Researcher: The target is a LysM domain-containing protein from Bacillaceae.

Target sequence: MKKWLLVCIAVLVGYIAYRDLTTGTLPASSEPLIAEEGISSPTYKTVKIKAGDTLLSIAEREQQGPLPVPIETLIRDFEKLNPGTKATALQIGKVYKIPTYKK

Starting antibody Fv: VH: QVQLVQSGPEVKKPGTSMKISCKASGFDFSEGSIQWVRQARGQRLEWIGWINPEDGETNYAQKFQERVTITRDMSTSTAYMELSSLRSEDTAVYYCAAYVGYFNVAAYWGQGTLVTVSS VL: DIQMTQSPSSLSASVGDRVTITCRASQSIYGFLNWYQQKPGRAPKLLIYAADNLESGVPSRFSGSGSGTDFTLTISSLQPEDFATYYCQQNLIPPQTFGQGTKLEIK

In silico complex, binder last:
């Protein structure tokens, strides 16, 4: 129902206004991009890993362009999408979720 | 057992081309990737490029971009590296290496192929 | 291209010594760093991948550490078969460049 939508909006507006106080720098920083809009289903593509390439080059290929985020963010997001996996020690032939970013 | 066997030594004149083969066995060739590296006497290892055998995708170091071609033949599980317009500075041992098991890890190496470029 | 600088260029040591070889990258490579051993006339042999992971079949006296730009290969008790040249390699961004090598010799 529309009432629940209004309640959710009011809560979000209150939260955002509280964060905008002079004590909170607006985190226009990478962490809460509106693309995350809270619950973040981070955008990704499922990719079978091939040897010889780098995580960065795979991510840029799936992004179809340069990444709009630092590689540290790519590594962190990759490991979040693939629990128990280190970005530096992936297995060739396995399928992983590769982050993609809008920009 | 993973094995990479390279073609034998070559002696070439400047201005010609050379082509080295690297036959792979002991793993699914479509799941590995082959890199090529060279080493002149007393020099560091120098990365040339790589190929993904499944789709033939390549990446070359800029230094070699205009002269190198890396290919593969899936029916024989063999990678090839051709270097054109040879110079005396291209005299080196050329290695192929396979990335098998872990991402970006060249765990298996061919025996090396000496290419000598002299007039 | 990412430049890889090893130190020292050569090193003399005795059997049983603890040996440390360093590798510095010209920019952060996080943990995308491999170590290789090469003996004369032989192909390189992978020792360490992803900065600190020991390759299968490599003796436990070898270890790797570091992240970012500074990395270390350590041999805890040198054996006669360890006299060789050691190379680091970054594998974050092509070209996947190597260090200039560290030659380890018998003292």
């Amino acid at each position: 129902m529309k009432k629940w939508l209004l309640v959710c909006i009011a809560v979000l507006v209150g939260y955002i206004a509280y964060r905008d106080l002079t004590t909170g720098t607006l985190p226009a920083s990478s962490e809460p991009l509106i693309a995350e809009e809270g619950i973040s289903s981070p955008t990704y593509k499922t990719v079978k890993i091939k040897a010889g390439d780098t995580l960065l080059s795979i991510a840029e290929r799936e992004q179809q362009g340069p990444l709009p985020v630092p590689i540290e963010t790519l590594i962190r997001d990759f490991e979040k999408l693939n629990p128990g996996t280190k970005a530096t020690a992936l297995q060739i032939g396995k399928v992983y979720k590769i982050p993609t970013y809008k920009k | 057992q993973v094995q990479l066997v390279q073609s034998g030594p070559e002696v070439k004149k400047p201005g010609t081309s050379m082509k080295i083969s690297c036959k792979a066995s002991g793993f699914d060739f479509s799941e590995g990737s082959i890199q090529w590296v060279r080493q002149a006497r007393g020099q560091r290892l120098e990365w040339i490029g790589w190929i993904n055998p499944e789709d033939g995708e390549t990446n070359y170091a800029q230094k070699f971009q205009e002269r190198v071609t890396i290919t593969r033949d899936m029916s024989t599980s063999t990678a090839y590296m051709e270097l054109s317009s040879l110079r005396s500075e291209d005299t080196a041992v050329y290695y192929c290496a396979a990335y098998v098991g872990y991402f970006n890890v060249a765990a298996y190496w061919g025996q090396g192929t000496l290419v000598t470029v002299s007039s | 291209d990412i430049q890889m600088t090893q130190s020292p260029s050569s090193l003399s040591a005795s059997v049983g010594d603890r040996v440390t070889i360093t590798c510095r990258a010209s920019q952060s490579i996080y943990g995308f760093l491999n170590w290789y051993q090469q003996k004369p006339g032989r192909a390189p042999k992978l020792l360490i991948y992803a900065a600190d992971n020991l390759e299968s079949g490599v003796p436990s006296r070898f270890s790797g550490s570091g992240s970012g730009t500074d990395f270390t290969l350590t041999i805890s008790s040198l054996q006669p078969e360890d006299f060789a040249t050691y190379y680091c390699q970054q594998n974050l961004i092509p070209p996947q460049t190597f260090g200039q090598g560290t030659k380890l010799e018998i003292k």

Modeller: All structures and binding effects described here come from computational prediction, not from laboratory measurement.

Researcher: Numbering each chain sequentially, might VL F32L be expected to bind more poorly than the starting design?

Modeller: Yes, poorer binding is expected. The mutation trades an aromatic ring in CDR-L1 for a smaller aliphatic group. Neither version has a reliable placement on the target, so no particular contact explains the loss.

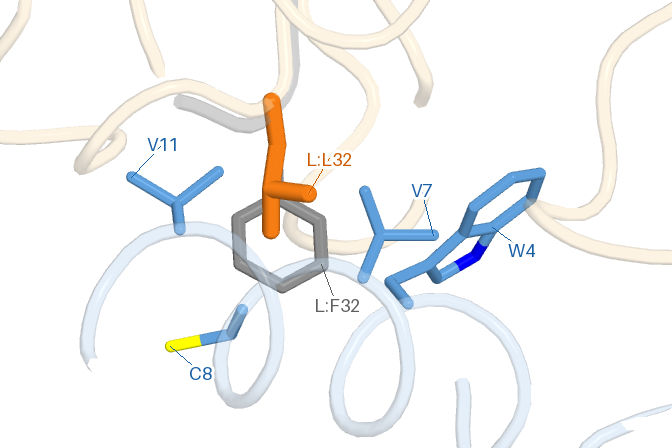
VL F32L near target W4, V7, C8 and V11, with the old binder overlaid on the new pose, the old side chain gray, the new one orange and target residues blue. These views use one predicted model apiece and draw its polar contacts as dashes; some don't hold up in repeat predictions, and the text doesn't count them.

Researcher: Give the expected outcome of VH N104D relative to the current lead, still the starting design.

Modeller: Binding is likely impaired. Aspartate keeps the shape of this CDR-H3 asparagine but adds negative charge and removes a hydrogen-bond donor. With both poses uncertain, either could matter.

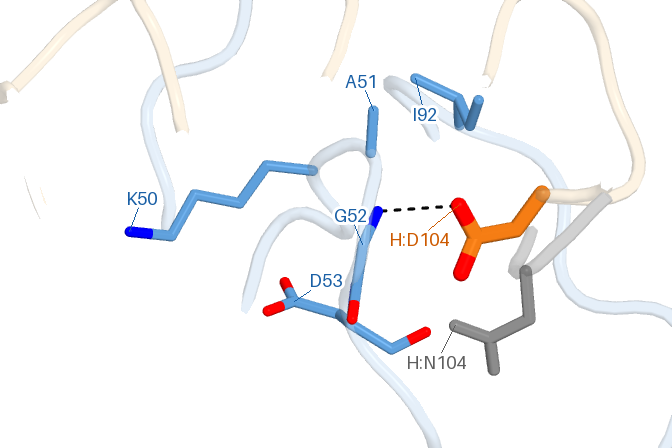
VH N104D near target K50, A51, G52, D53 and I92, with the old binder overlaid on the new pose.

Researcher: Could VL L92I boost binding?

Modeller: No, predicted binding stays level. This CDR-L3 mutation preserves size and hydrophobicity, which may be why it is tolerated, but the interface remains unresolved.

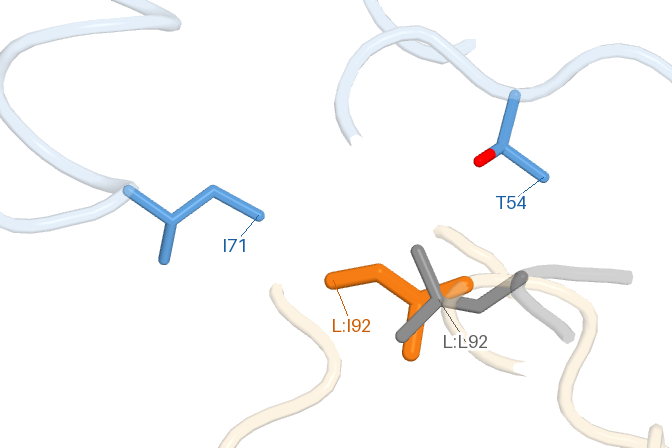
VL L92I beside target T54 and I71.

Researcher: What does VH E31W do to affinity?

Modeller: It leaves computed affinity about the same, despite replacing an acid in CDR-H1 with a large aromatic group. Neither pose is dependable enough to say why.

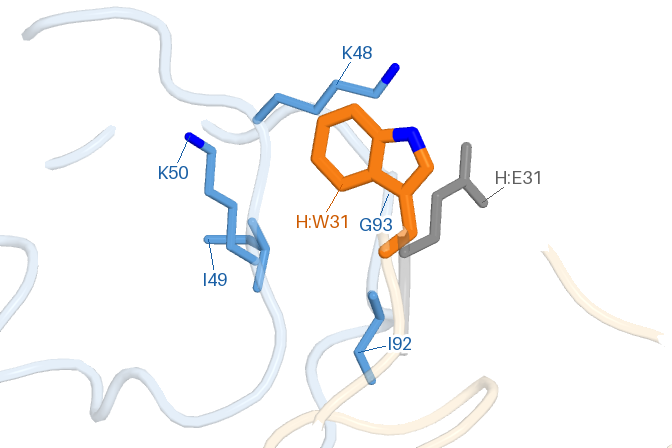
VH E31W near target K48, I49, K50 and I92, with the old binder overlaid on the new pose.

Researcher: Might VL F32S be expected to weaken binding?

Modeller: Yes, weaker binding is predicted. Serine removes both the ring and the hydrophobic bulk from this CDR-L1 site, though there is no trustworthy pose to interpret.

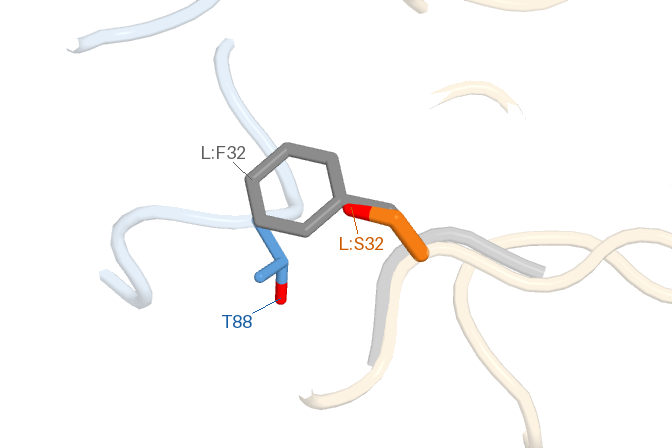
VL F32S near target T88, with the old binder overlaid on the new pose.

Researcher: How should VH S33P compare with the current lead?

Modeller: Its modelled binding is worse. Proline removes a hydroxyl and constrains the CDR-H1 backbone. That might distort the loop, but the poses are too uncertain to tell.

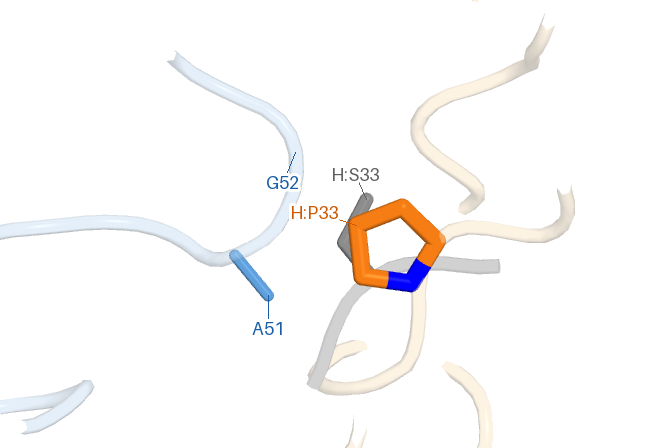
VH S33P beside target A51 and G52.

Researcher: Could VL F32T strengthen binding?

Modeller: No, it is predicted to reduce it, again without a settled pose. Leucine, serine and threonine all fall short, suggesting that this position benefits from phenylalanine's size or flat aromatic face.

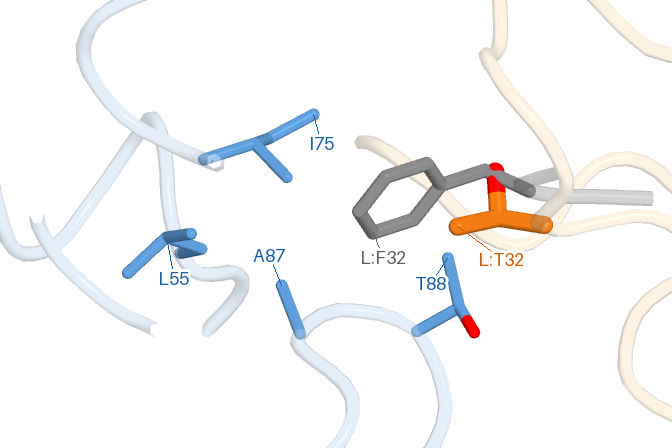
VL F32T among target L55, I75, A87 and T88.

Researcher: How does VH S33I affect affinity?

Modeller: It lowers predicted affinity. No contacts can be assigned reliably, but isoleucine and proline are both bulkier than serine, so space here may be limited.

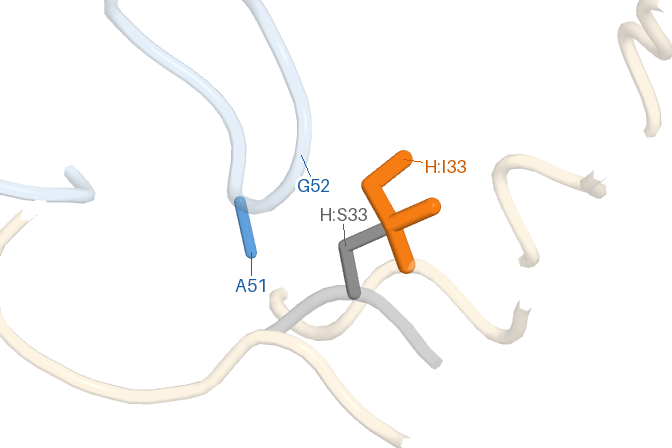
VH S33I beside target A51 and G52.

Researcher: Might the VL L92Y candidate bind less well?

Modeller: Yes, that is the prediction. Since isoleucine is tolerated, this CDR-L3 site may prefer a medium aliphatic side chain to a larger ring, although the placement is doubtful. The starting design remains the current lead.

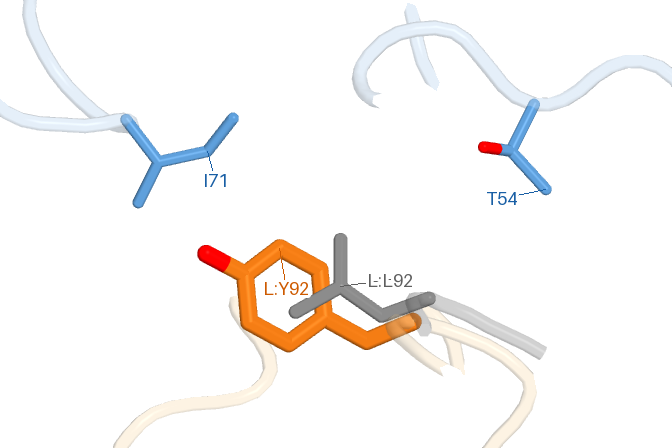
VL L92Y beside target T54 and I71.

Researcher: Report the expected outcome of VH G101K.

Modeller: Binding is predicted to improve, and this candidate becomes the current lead. Where the glycine version has no clear pose, VH K101 in CDR-H3 makes a backbone-to-backbone hydrogen bond with target I92. That bond does not use lysine's charge, so the benefit may come from replacing a flexible glycine and steadying the loop.

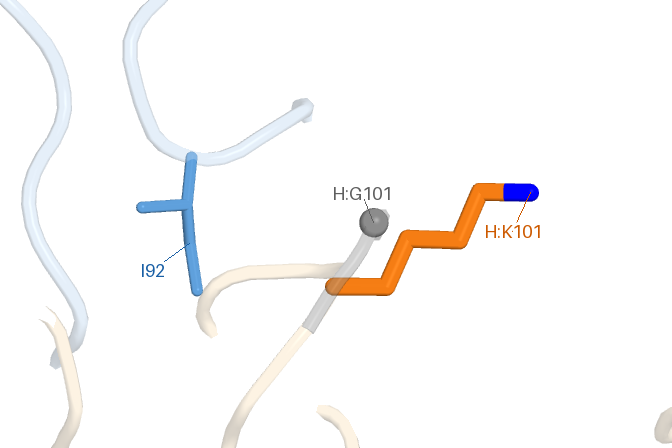
VH G101K beside target I92.

Researcher: Could adding VL P94R boost binding?

Modeller: Yes, the predicted gain is large, and the mutation joins VH G101K in the current lead. Proline at this CDR-L3 position only rests against target T54. Arginine keeps that contact, hydrogen-bonds to the backbone of target G52 and forms a salt bridge with target D53. Its reach and hydrogen-bond donors plausibly suit this acid-bearing loop.

Other contacts shift too: VL Y30 takes over from VL I93 against target I71, and VH F103 loses touch with target L55.

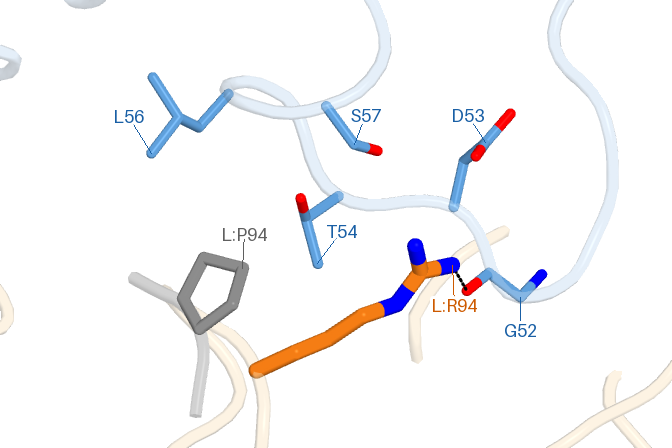
VL P94R with target G52, D53, T54, L56 and S57.

Researcher: What does VH E57Q do to affinity?

Modeller: Predicted affinity hardly changes, so the mutation is not kept. Neither glutamate nor glutamine at this CDR-H2 position holds a consistent target contact, which probably explains why removing the charge matters little.

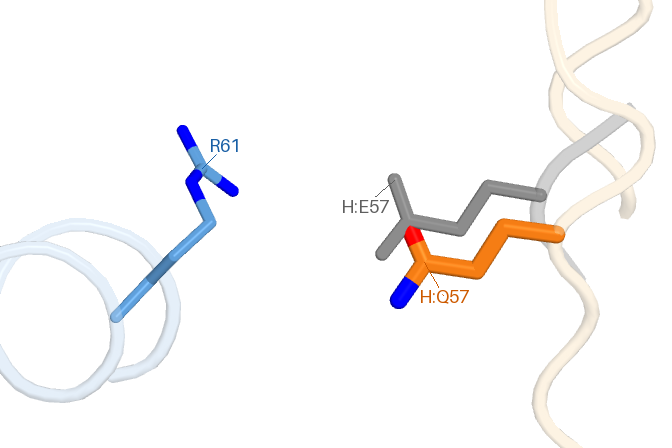
VH E57Q near target R61.

Researcher: Might VH S33A be expected to bind more poorly?

Modeller: No, it is expected to bind better, and it is added to the current lead. Serine sits against target A51 and hydrogen-bonds to its backbone. Alanine keeps only the packing, while VH N52 now bonds to that backbone. VH N104 switches its hydrogen bond from the backbone of target T88 to that of target D53, and VH E57 ends up near target D53, a potentially repulsive pairing.

Given the proline and isoleucine results, I infer that a very small side chain lets neighbouring binder residues settle around the target loop.

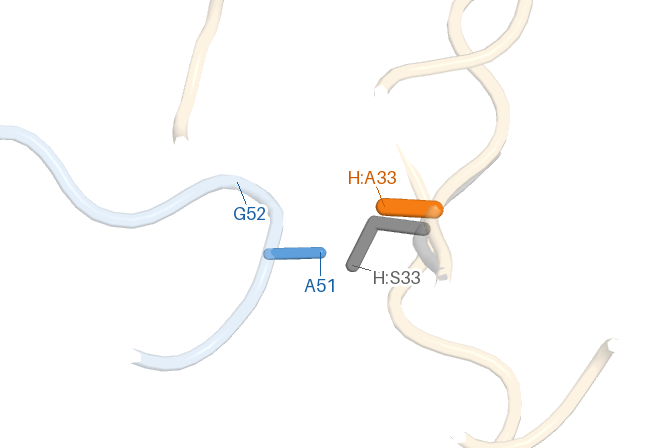
VH S33A beside target A51 and G52.

Researcher: Give the expected outcome of VL Y30R against the current lead.

Modeller: Predicted binding is greatly impaired, so tyrosine stays. In CDR-L1 it lies against E72 and I75 on a target helix. Arginine touches both and adds salt bridges to target E72 and E79. VL S28 also gains a hydrogen bond to target E72, and VH E57 a salt bridge to target R61.

However, VH F103 and VL Y49 both lose target A89, and VH N104 loses its bond to the target D53 backbone. The new charge pairs may draw the antibody away from more valuable contacts.

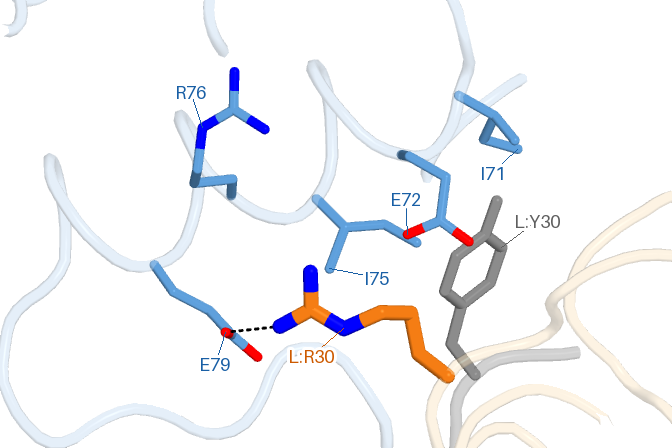
VL Y30R with target I71, E72, I75, R76 and E79.

Researcher: Could VH F103I tighten binding?

Modeller: No, modelled binding weakens, and the current lead stands. This CDR-H3 phenylalanine nestles among target I49, D53, T54, I58, A89 and L90, while its backbone hydrogen-bonds to those of target G52 and L90. Isoleucine only grazes target L90 and I92, and VL Y49 loses contact with target A89. The ring seems to fill a largely hydrophobic pocket and align the backbone in a way that shorter, branched isoleucine cannot.

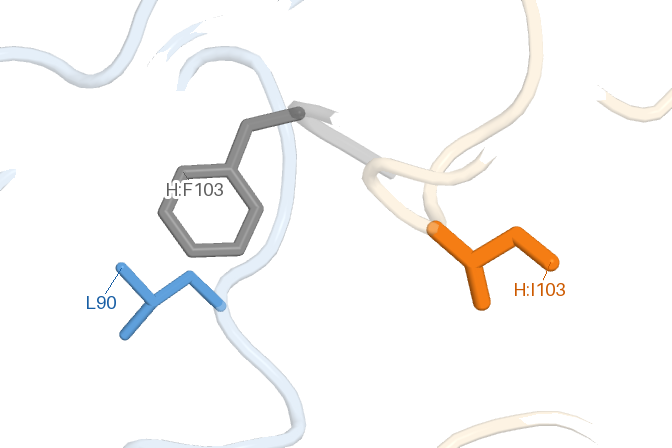
VH F103I near target L90, with the old binder overlaid on the new pose.

Researcher: What happens to affinity with VH N52W?

Modeller: It is predicted to fall, so asparagine stays. In CDR-H2, asparagine hydrogen-bonds to the backbone of target A51. Tryptophan does too, and also presses against target K50, A51 and D53. VL R94 regains its salt bridge to target D53, which is missing in the current lead, and VH E57 no longer sits close to that acid.

Against these apparent gains, VH N104 loses its bond to the target D53 backbone. The bulky ring may disturb the fit, but the contacts do not clearly explain the result.

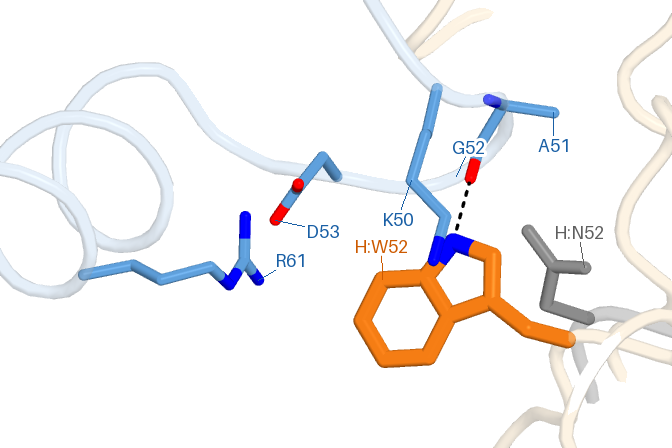
VH N52W with target K50, A51, G52, D53 and R61.

Researcher: Which design is best overall?

Modeller: The candidate carrying VH S33A + VH G101K + VL P94R. It is predicted to bind far better than the starting design, and its interface is modelled with confidence.

Final sequence: VH: QVQLVQSGPEVKKPGTSMKISCKASGFDFSEGAIQWVRQARGQRLEWIGWINPEDGETNYAQKFQERVTITRDMSTSTAYMELSSLRSEDTAVYYCAAYVKYFNVAAYWGQGTLVTVSS VL: DIQMTQSPSSLSASVGDRVTITCRASQSIYGFLNWYQQKPGRAPKLLIYAADNLESGVPSRFSGSGSGTDFTLTISSLQPEDFATYYCQQNLIRPQTFGQGTKLEIK

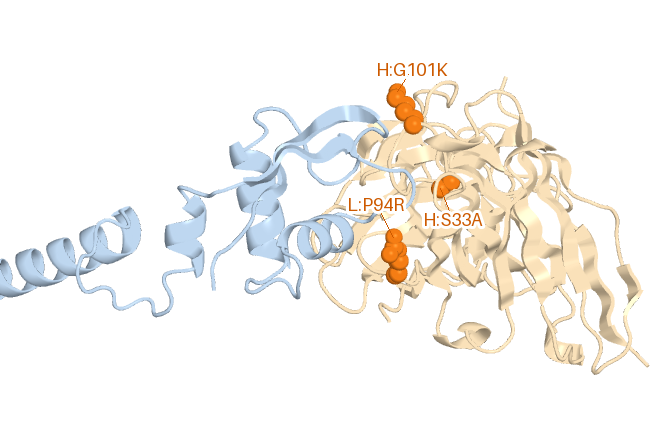
The whole final complex, with the target pale blue, the binder pale orange and the side chains that differ from the start as orange spheres.

Researcher: What does this target want from a binder?

Modeller: The predictions favor an aromatic anchor surrounded by hydrogen bonds to the target's loop backbones. VH F103 is the anchor, between the loops containing target G52 and L90. VH N52, VL R94 and VH N104 bond to the backbones of target A51, G52 and D53 respectively, and the VH K101 backbone pairs with target I92. Small, nonpolar VH A33 fits against target A51, while VH D55 offers an acid to target K50.

Around that centre, the favored packing is largely aromatic. VL Y30 and F32 meet target I75, VH W50 and Y99 cover target G52, and VH Y102 and VL Y49 meet target A89. Aliphatic VL L92 rests on target I71.

The predictions disfavor the tested replacements of the rings at VH F103, VL Y30 and VL F32, extra bulk at VH positions 33 and 52 or VL position 92, and an acid at VH position 104, though several of those comparisons rest on uncertain poses. They favor preserving the central packing and backbone bonds over adding salt bridges at their expense.